# Tuning a minibinder against a Patescibacteria DUF6922 protein

The target is a DUF6922 domain-containing protein from a Patescibacteria bacterium, possibly a single domain of it.

Target sequence: MSFNVDKRKNEQQGVGMIPNYVRPFLWSYNTDKIDLEKHKDRIVVNVLKFGNKKSTEWVTRHYSENEIKKILEGPVAIELDPKSRAYFELVYDVTIPKKKTINV

The starting binder, 92 residues long: MDELISRFLDEGVMVILADTPLTMRQRERVVRRLKKKVTAPLRRILEGAAGKSKEETFLELIDVISDEMGLDLSNEQLDEVFEIFLKYFPNL

The site is mostly helical. Target Tyr87, Leu90 and Val91 form a hydrophobic patch, bordered by charged Lys53, Glu65, Lys83 and Asp93. Every structure and binding outcome here is computed, and none is measured. Each step swaps binder residues in the baseline, the best design up to that point.

## Step 1: Positions 26, 69 and 70

Glutamine 26 to glutamate, methionine 69 to phenylalanine and glycine 70 to proline score far below the starting design. No reliable pose emerges. Originally, Met69 rests on target Leu90 and Gln26 grazes target Val91 and Tyr92. A charge beside that patch may be costly, but the swaps cannot be separated.

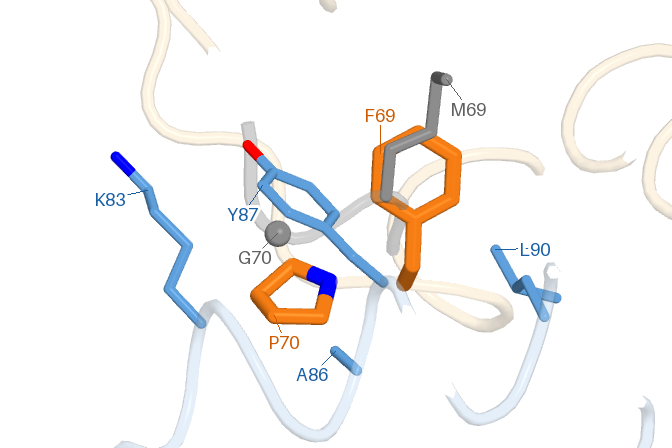
Methionine 69 to phenylalanine and glycine 70 to proline near target Lys83, Tyr87 and Leu90, with old side chains gray, new ones orange and target residues blue. Throughout, dashed lines are the polar contacts of just the one model drawn; the description keeps to bonds found in a majority of the models.

## Step 2: Positions 68, 69 and 70

Glutamate 68 to tyrosine, methionine 69 to phenylalanine and glycine 70 to proline are predicted to stabilize the complex greatly, and become the baseline. At the end of helix 3, Tyr68 covers target Ala86 and Leu90, which glutamate only brushed. Phe69 settles on target Tyr87, and Pro70 on Lys83 and Tyr87.

Binder Leu17 and Leu34 join the patch, while Lys37 and Leu71 lose their packing and Asp72 its salt bridge to target Lys83. Nonpolar burial seems to outweigh those losses. Two swaps are shared with step 1, so the difference lies in adding Tyr68, keeping Gln26, or both.

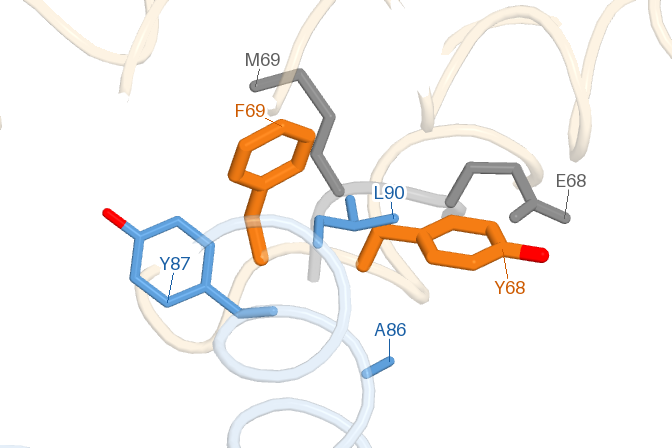
Glutamate 68 to tyrosine and methionine 69 to phenylalanine, with target Ala86, Tyr87 and Leu90.

## Step 3: Positions 21, 25, 30 and 69

Proline 21 to glutamine, arginine 25 to tyrosine, valine 30 to phenylalanine and phenylalanine 69 to glutamate are strongly disfavored by the calculation. The pose is uncertain, but the baseline suggests two hazards: a ring may not fit where Val30 meets target Leu90 and Val91, and glutamate puts a charge against Tyr87.

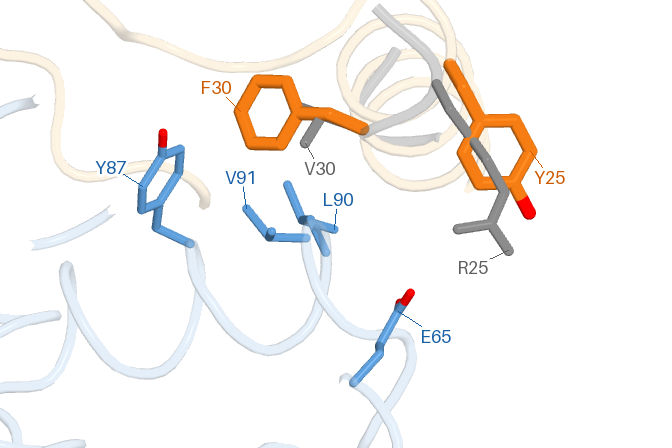
Valine 30 to phenylalanine and arginine 25 to tyrosine, laid onto the baseline pose near target Glu65, Leu90 and Val91.

## Step 4: Positions 20, 21, 29 and 33

Threonine 20 to phenylalanine, proline 21 to asparagine, arginine 29 to methionine and arginine 33 to methionine underperform badly in silico. There is no dependable pose to read. Methionines cannot make the arginines' salt bridges to target Glu65 and Asp93, and Pro21 had rested on target Lys53 and Thr56.

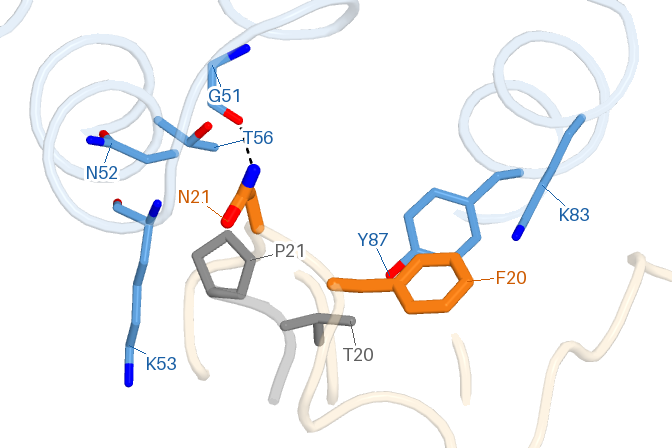
Proline 21 to asparagine and threonine 20 to phenylalanine, with target Lys53, Thr56 and Tyr87.

## Step 5: Positions 22, 29, 68 and 69

Leucine 22 to asparagine, arginine 29 to lysine, tyrosine 68 to asparagine and phenylalanine 69 to valine score far below the baseline. Asn22 trades packing on target Tyr87 and Val91 for a hydrogen bond to Tyr87. Asn68 only skims the patch, though Val69 still reaches Tyr87. Lys29 keeps the charge yet loses both the bridge to target Glu65 and the hydrogen bond to Val91's backbone, hinting that arginine's reach and geometry matter.

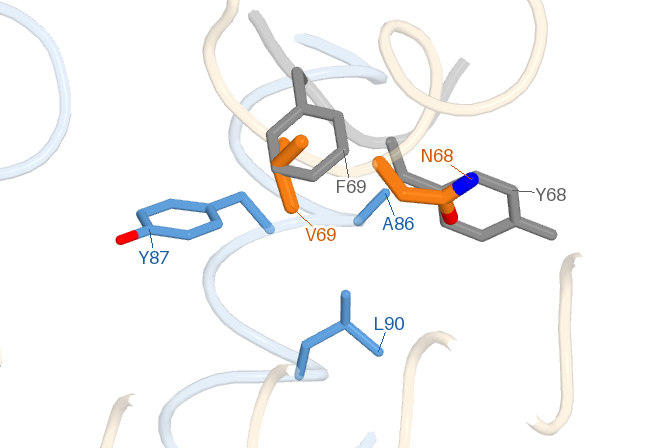
Tyrosine 68 to asparagine and phenylalanine 69 to valine, with target Ala86, Tyr87 and Leu90.

## Step 6: Positions 68, 70 and 82

Tyrosine 68 to asparagine, proline 70 to glycine and phenylalanine 82 to tyrosine are predicted to destabilize the complex severely. No convincing pose remains. Phe82 had no steady target contact, so the likelier cause is losing the rings at 68 and 70, with glycine also loosening the loop.

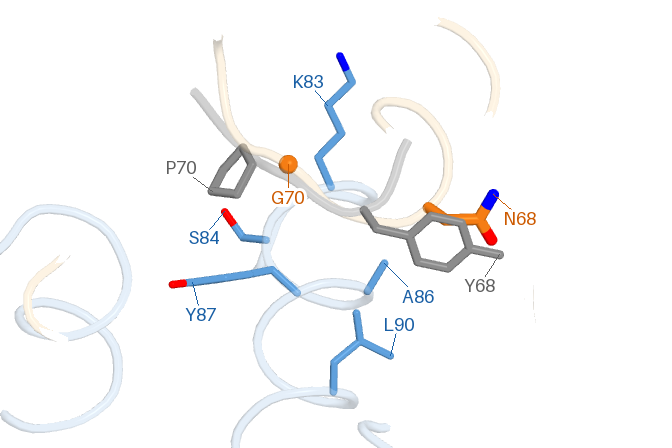
Tyrosine 68 to asparagine and proline 70 to glycine, laid onto the baseline pose near target Lys83, Ala86, Tyr87 and Leu90.

## Step 7: Positions 4, 66, 71 and 73

Leucine 4 to arginine, serine 66 to glutamine, leucine 71 to tryptophan and leucine 73 to phenylalanine outperform the baseline in silico, and all four carry forward. Trp71 reaches target Tyr87, which the leucine had ceased to engage, and Pro70 adds target Ser84. Arg4 and Phe73 make no steady target contact, and Gln66, like the serine, only grazes target Lys83. The broad indole is a plausible source of the gain, though it is not tested alone.

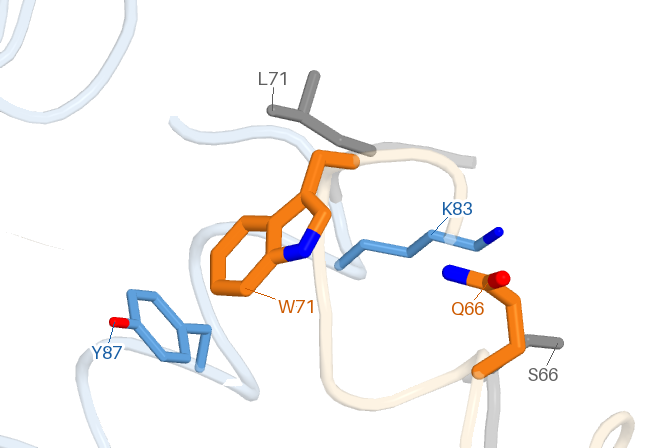
Serine 66 to glutamine and leucine 71 to tryptophan, with target Lys83 and Tyr87.

## Step 8: Positions 31, 39 and 66

Valine 31 to proline, threonine 39 to isoleucine and glutamine 66 to serine score about level with the baseline, which stays. Positions 31 and 39 do not engage the target, and either residue at 66 just brushes target Lys83. Gln66 therefore probably contributed little in step 7.

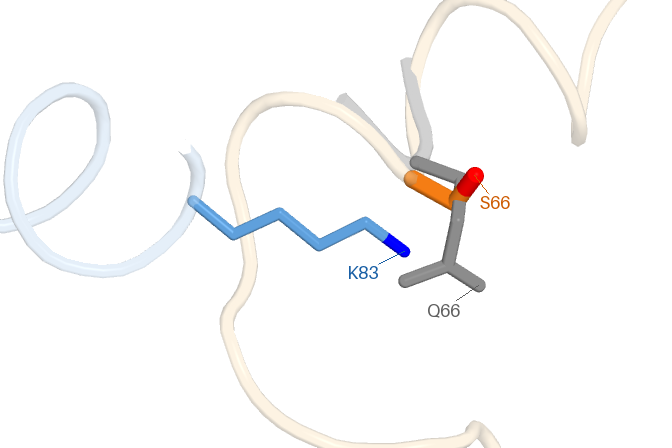
Glutamine 66 to serine, beside target Lys83.

## Step 9: Positions 68, 69 and 70

Tyrosine 68 to tryptophan, phenylalanine 69 to methionine and proline 70 to glycine are heavily disfavored by the calculation. The binder finds no trustworthy pose. All three original side chains lay against the target between Lys83 and Leu90, and a larger ring at 68 does not appear to compensate for reverting its neighbors.

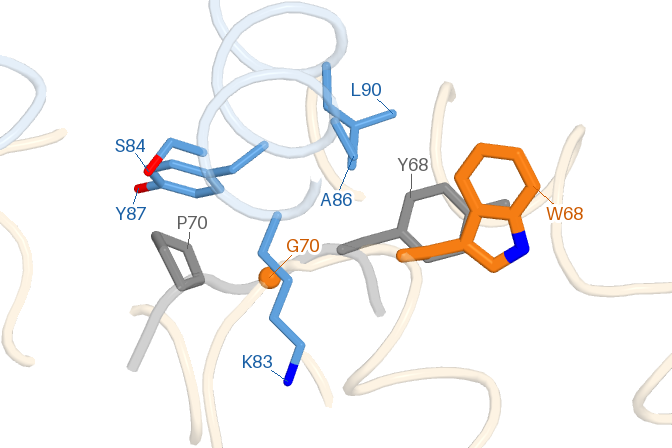
Tyrosine 68 to tryptophan and proline 70 to glycine, laid onto the baseline pose near target Lys83, Ala86, Tyr87 and Leu90.

## Step 10: Positions 25, 29, 68 and 69

Arginine 25 to tyrosine, arginine 29 to proline, tyrosine 68 to phenylalanine and phenylalanine 69 to lysine score far below the baseline. Both arginines had paired with target Glu65, and both bridges vanish. Proline may also distort helix 2. Lys69 leaves target Tyr87, whereas Phe68 still covers Ala86 and Leu90, making it the least suspect swap.

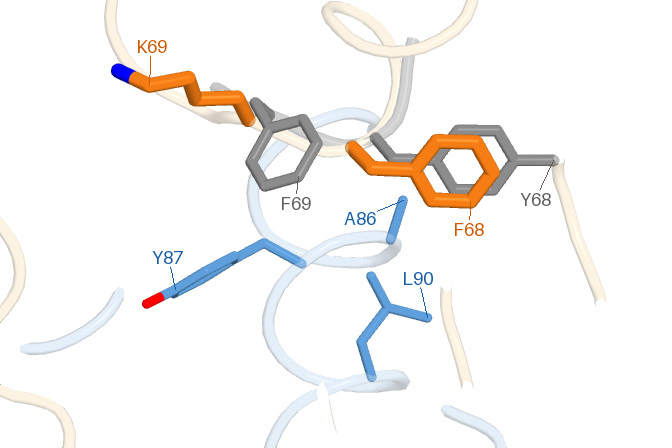
Tyrosine 68 to phenylalanine and phenylalanine 69 to lysine, with target Ala86, Tyr87 and Leu90.

## Step 11: Positions 19, 33 and 71

Aspartate 19 to tyrosine, arginine 33 to histidine and tryptophan 71 to phenylalanine underperform by a wide margin in silico. His33 keeps target Leu90 but loses Asp93, Phe71 still meets Tyr87, and position 19 remains peripheral. Binder Leu17 and Leu34 slip off the patch and Tyr68 loses target Ala86, so the damage may be widely spread.

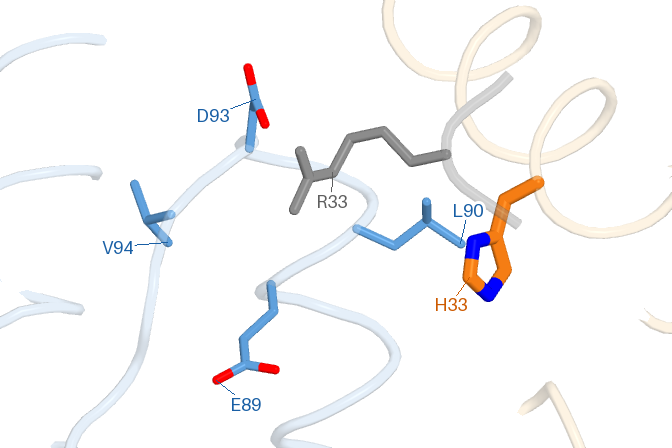
Arginine 33 to histidine, with target Glu89, Leu90 and Asp93.

## Step 12: Positions 3, 69, 72 and 77

Glutamate 3 to arginine, phenylalanine 69 to arginine, aspartate 72 to glutamate and glutamine 77 to leucine score below the baseline. Of these, only 69 contacts the target. Arginine abandons target Tyr87 and merely grazes the like-charged Lys83, while binder Leu17 also loses Tyr87. A new salt bridge from Asp19 to target Lys53 apparently cannot repay the lost packing.

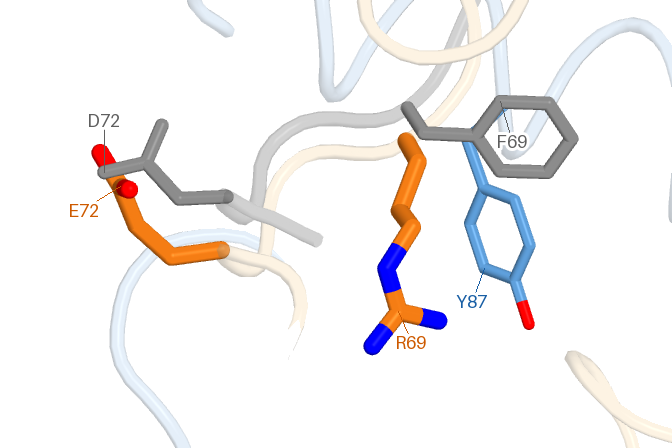
Phenylalanine 69 to arginine and aspartate 72 to glutamate, with target Tyr87.

## Step 13: Positions 21, 22, 25 and 67

Proline 21 to leucine, leucine 22 to lysine, arginine 25 to lysine and aspartate 67 to glycine are predicted to destabilize the complex. Leu21 gives up proline's seat on target Lys53, Thr56 and Glu57. Lys22 leaves target Val91 and approaches Arg61, where repulsion is likely. Lys25 fails to hold target Glu65, echoing lysine at 29, and position 67 stays marginal.

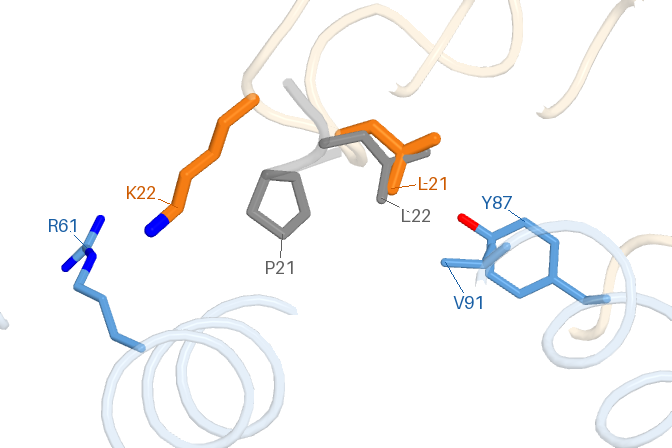
Proline 21 to leucine and leucine 22 to lysine, with the old binder laid onto the new pose near target Arg61, Tyr87 and Val91.

## Step 14: Positions 20, 33 and 34

Threonine 20 to isoleucine, arginine 33 to glutamate and leucine 34 to histidine are strongly disfavored by the calculation. Position 20 remains peripheral, but 33 and 34 both loosen their hold on target Leu90. Glu33 also brings a negative charge to where arginine paired with target Asp93, so weaker packing and repulsion may combine.

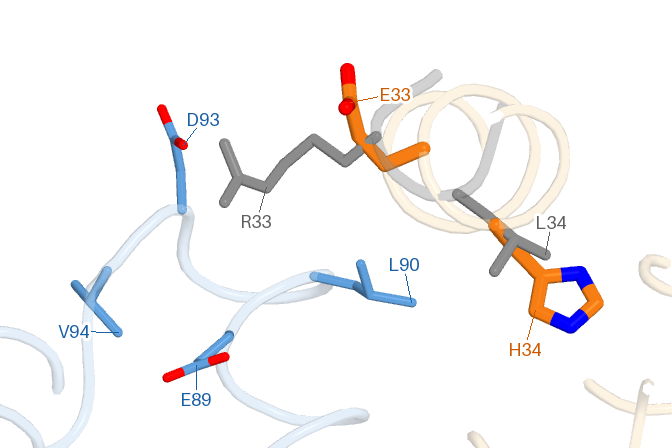
Arginine 33 to glutamate and leucine 34 to histidine, with target Glu89, Leu90 and Asp93.

## Step 15: Positions 33, 37, 68 and 70

Arginine 33 to methionine, lysine 37 to glutamine, tyrosine 68 to phenylalanine and proline 70 to isoleucine score far below the baseline. Met33 loses target Asp93, Phe68 loses Ala86, and Ile70 exchanges Ser84 for Phe88. Farther off, Arg29 releases target Glu65 and Val30 leaves Val91. Perhaps removing proline's constraint shifts the binder, but no swap is isolated.

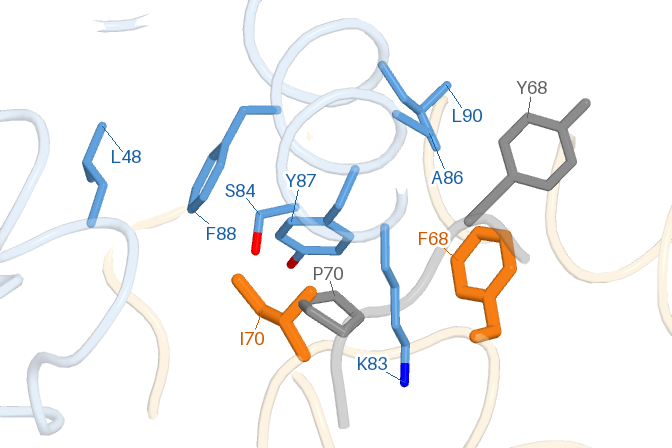
Proline 70 to isoleucine and tyrosine 68 to phenylalanine, with target Lys83, Ala86, Tyr87, Phe88 and Leu90.

## Step 16: Positions 33, 39 and 66

Arginine 33 to glutamine, threonine 39 to arginine and glutamine 66 to serine leave predicted binding essentially unchanged, and the baseline stays. Gln33 loses the bridge to target Asp93 but still lies on Leu90, while 39 and 66 gain no contacts. That bridge thus looks dispensable, and its loss alone is unlikely to explain steps 11, 14 and 15.

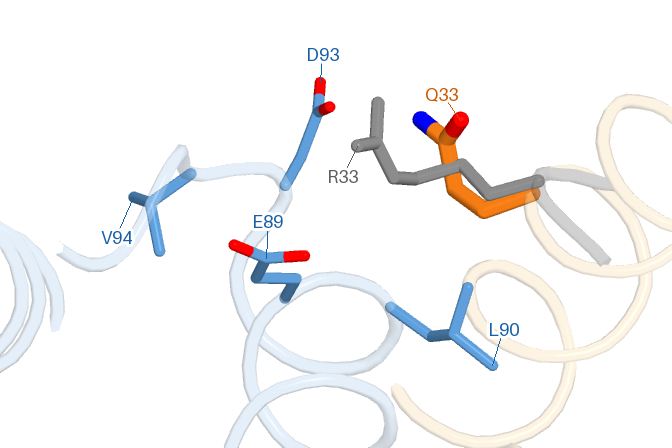
Arginine 33 to glutamine, with target Glu89, Leu90 and Asp93.

## Step 17: Positions 29, 30 and 33

Arginine 29 to tyrosine, valine 30 to proline and arginine 33 to histidine underperform sharply in silico. No credible pose is found. The swaps rework the face of helix 2 that met target Glu65, Leu90 and Val91, and proline may bend the helix right at the interface.

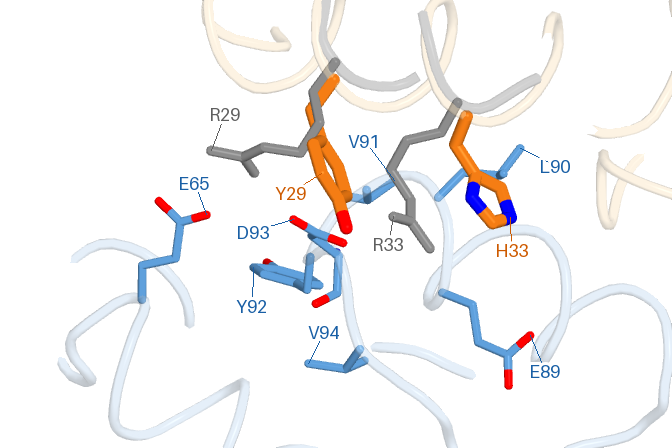
Arginine 33 to histidine and arginine 29 to tyrosine, laid onto the baseline pose near target Glu65, Leu90, Val91 and Asp93.

## What this target wants from a binder

The best design comes from step 7 and also carries the swaps of step 2. It scores far above the start, with a confidently predicted interface.

Final sequence: MDERISRFLDEGVMVILADTPLTMRQRERVVRRLKKKVTAPLRRILEGAAGKSKEETFLELIDVIQDYFPWDFSNEQLDEVFEIFLKYFPNL

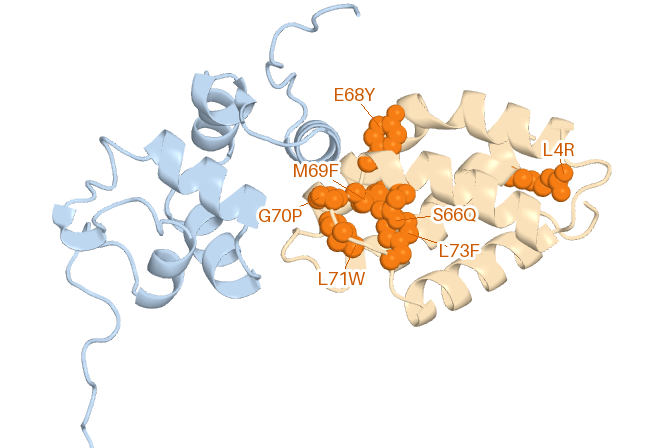
The final complex, with the target pale blue, the binder pale orange and side chains that differ from the start as orange spheres.

The predictions favor broad nonpolar coverage of the target's central patch. An aromatic ring at binder position 68 covers target Ala86 and Leu90, while Phe69, Pro70 and Trp71 surround Tyr87 with help from Leu17. Aliphatic side chains at 22, 30 and 34 cover Leu90 and Val91, and Pro21 sits on target Lys53, Thr56 and Glu57.

At the rim, the calculations favor arginines at 25 and 29 for target Glu65, a pairing that lysine does not reproduce. Position 33 accepts arginine or glutamine lying against target Leu90, and positions 39 and 66 appear tolerant.

Designs fare worse in silico with a charge at 69, polar residues at 22 or 34, asparagine at 68, glutamate at 33, proline at 29 or 30, or the loss of Pro21 or Pro70. Because the swaps always come in groups, these preferences are inferences, firmest where they recur.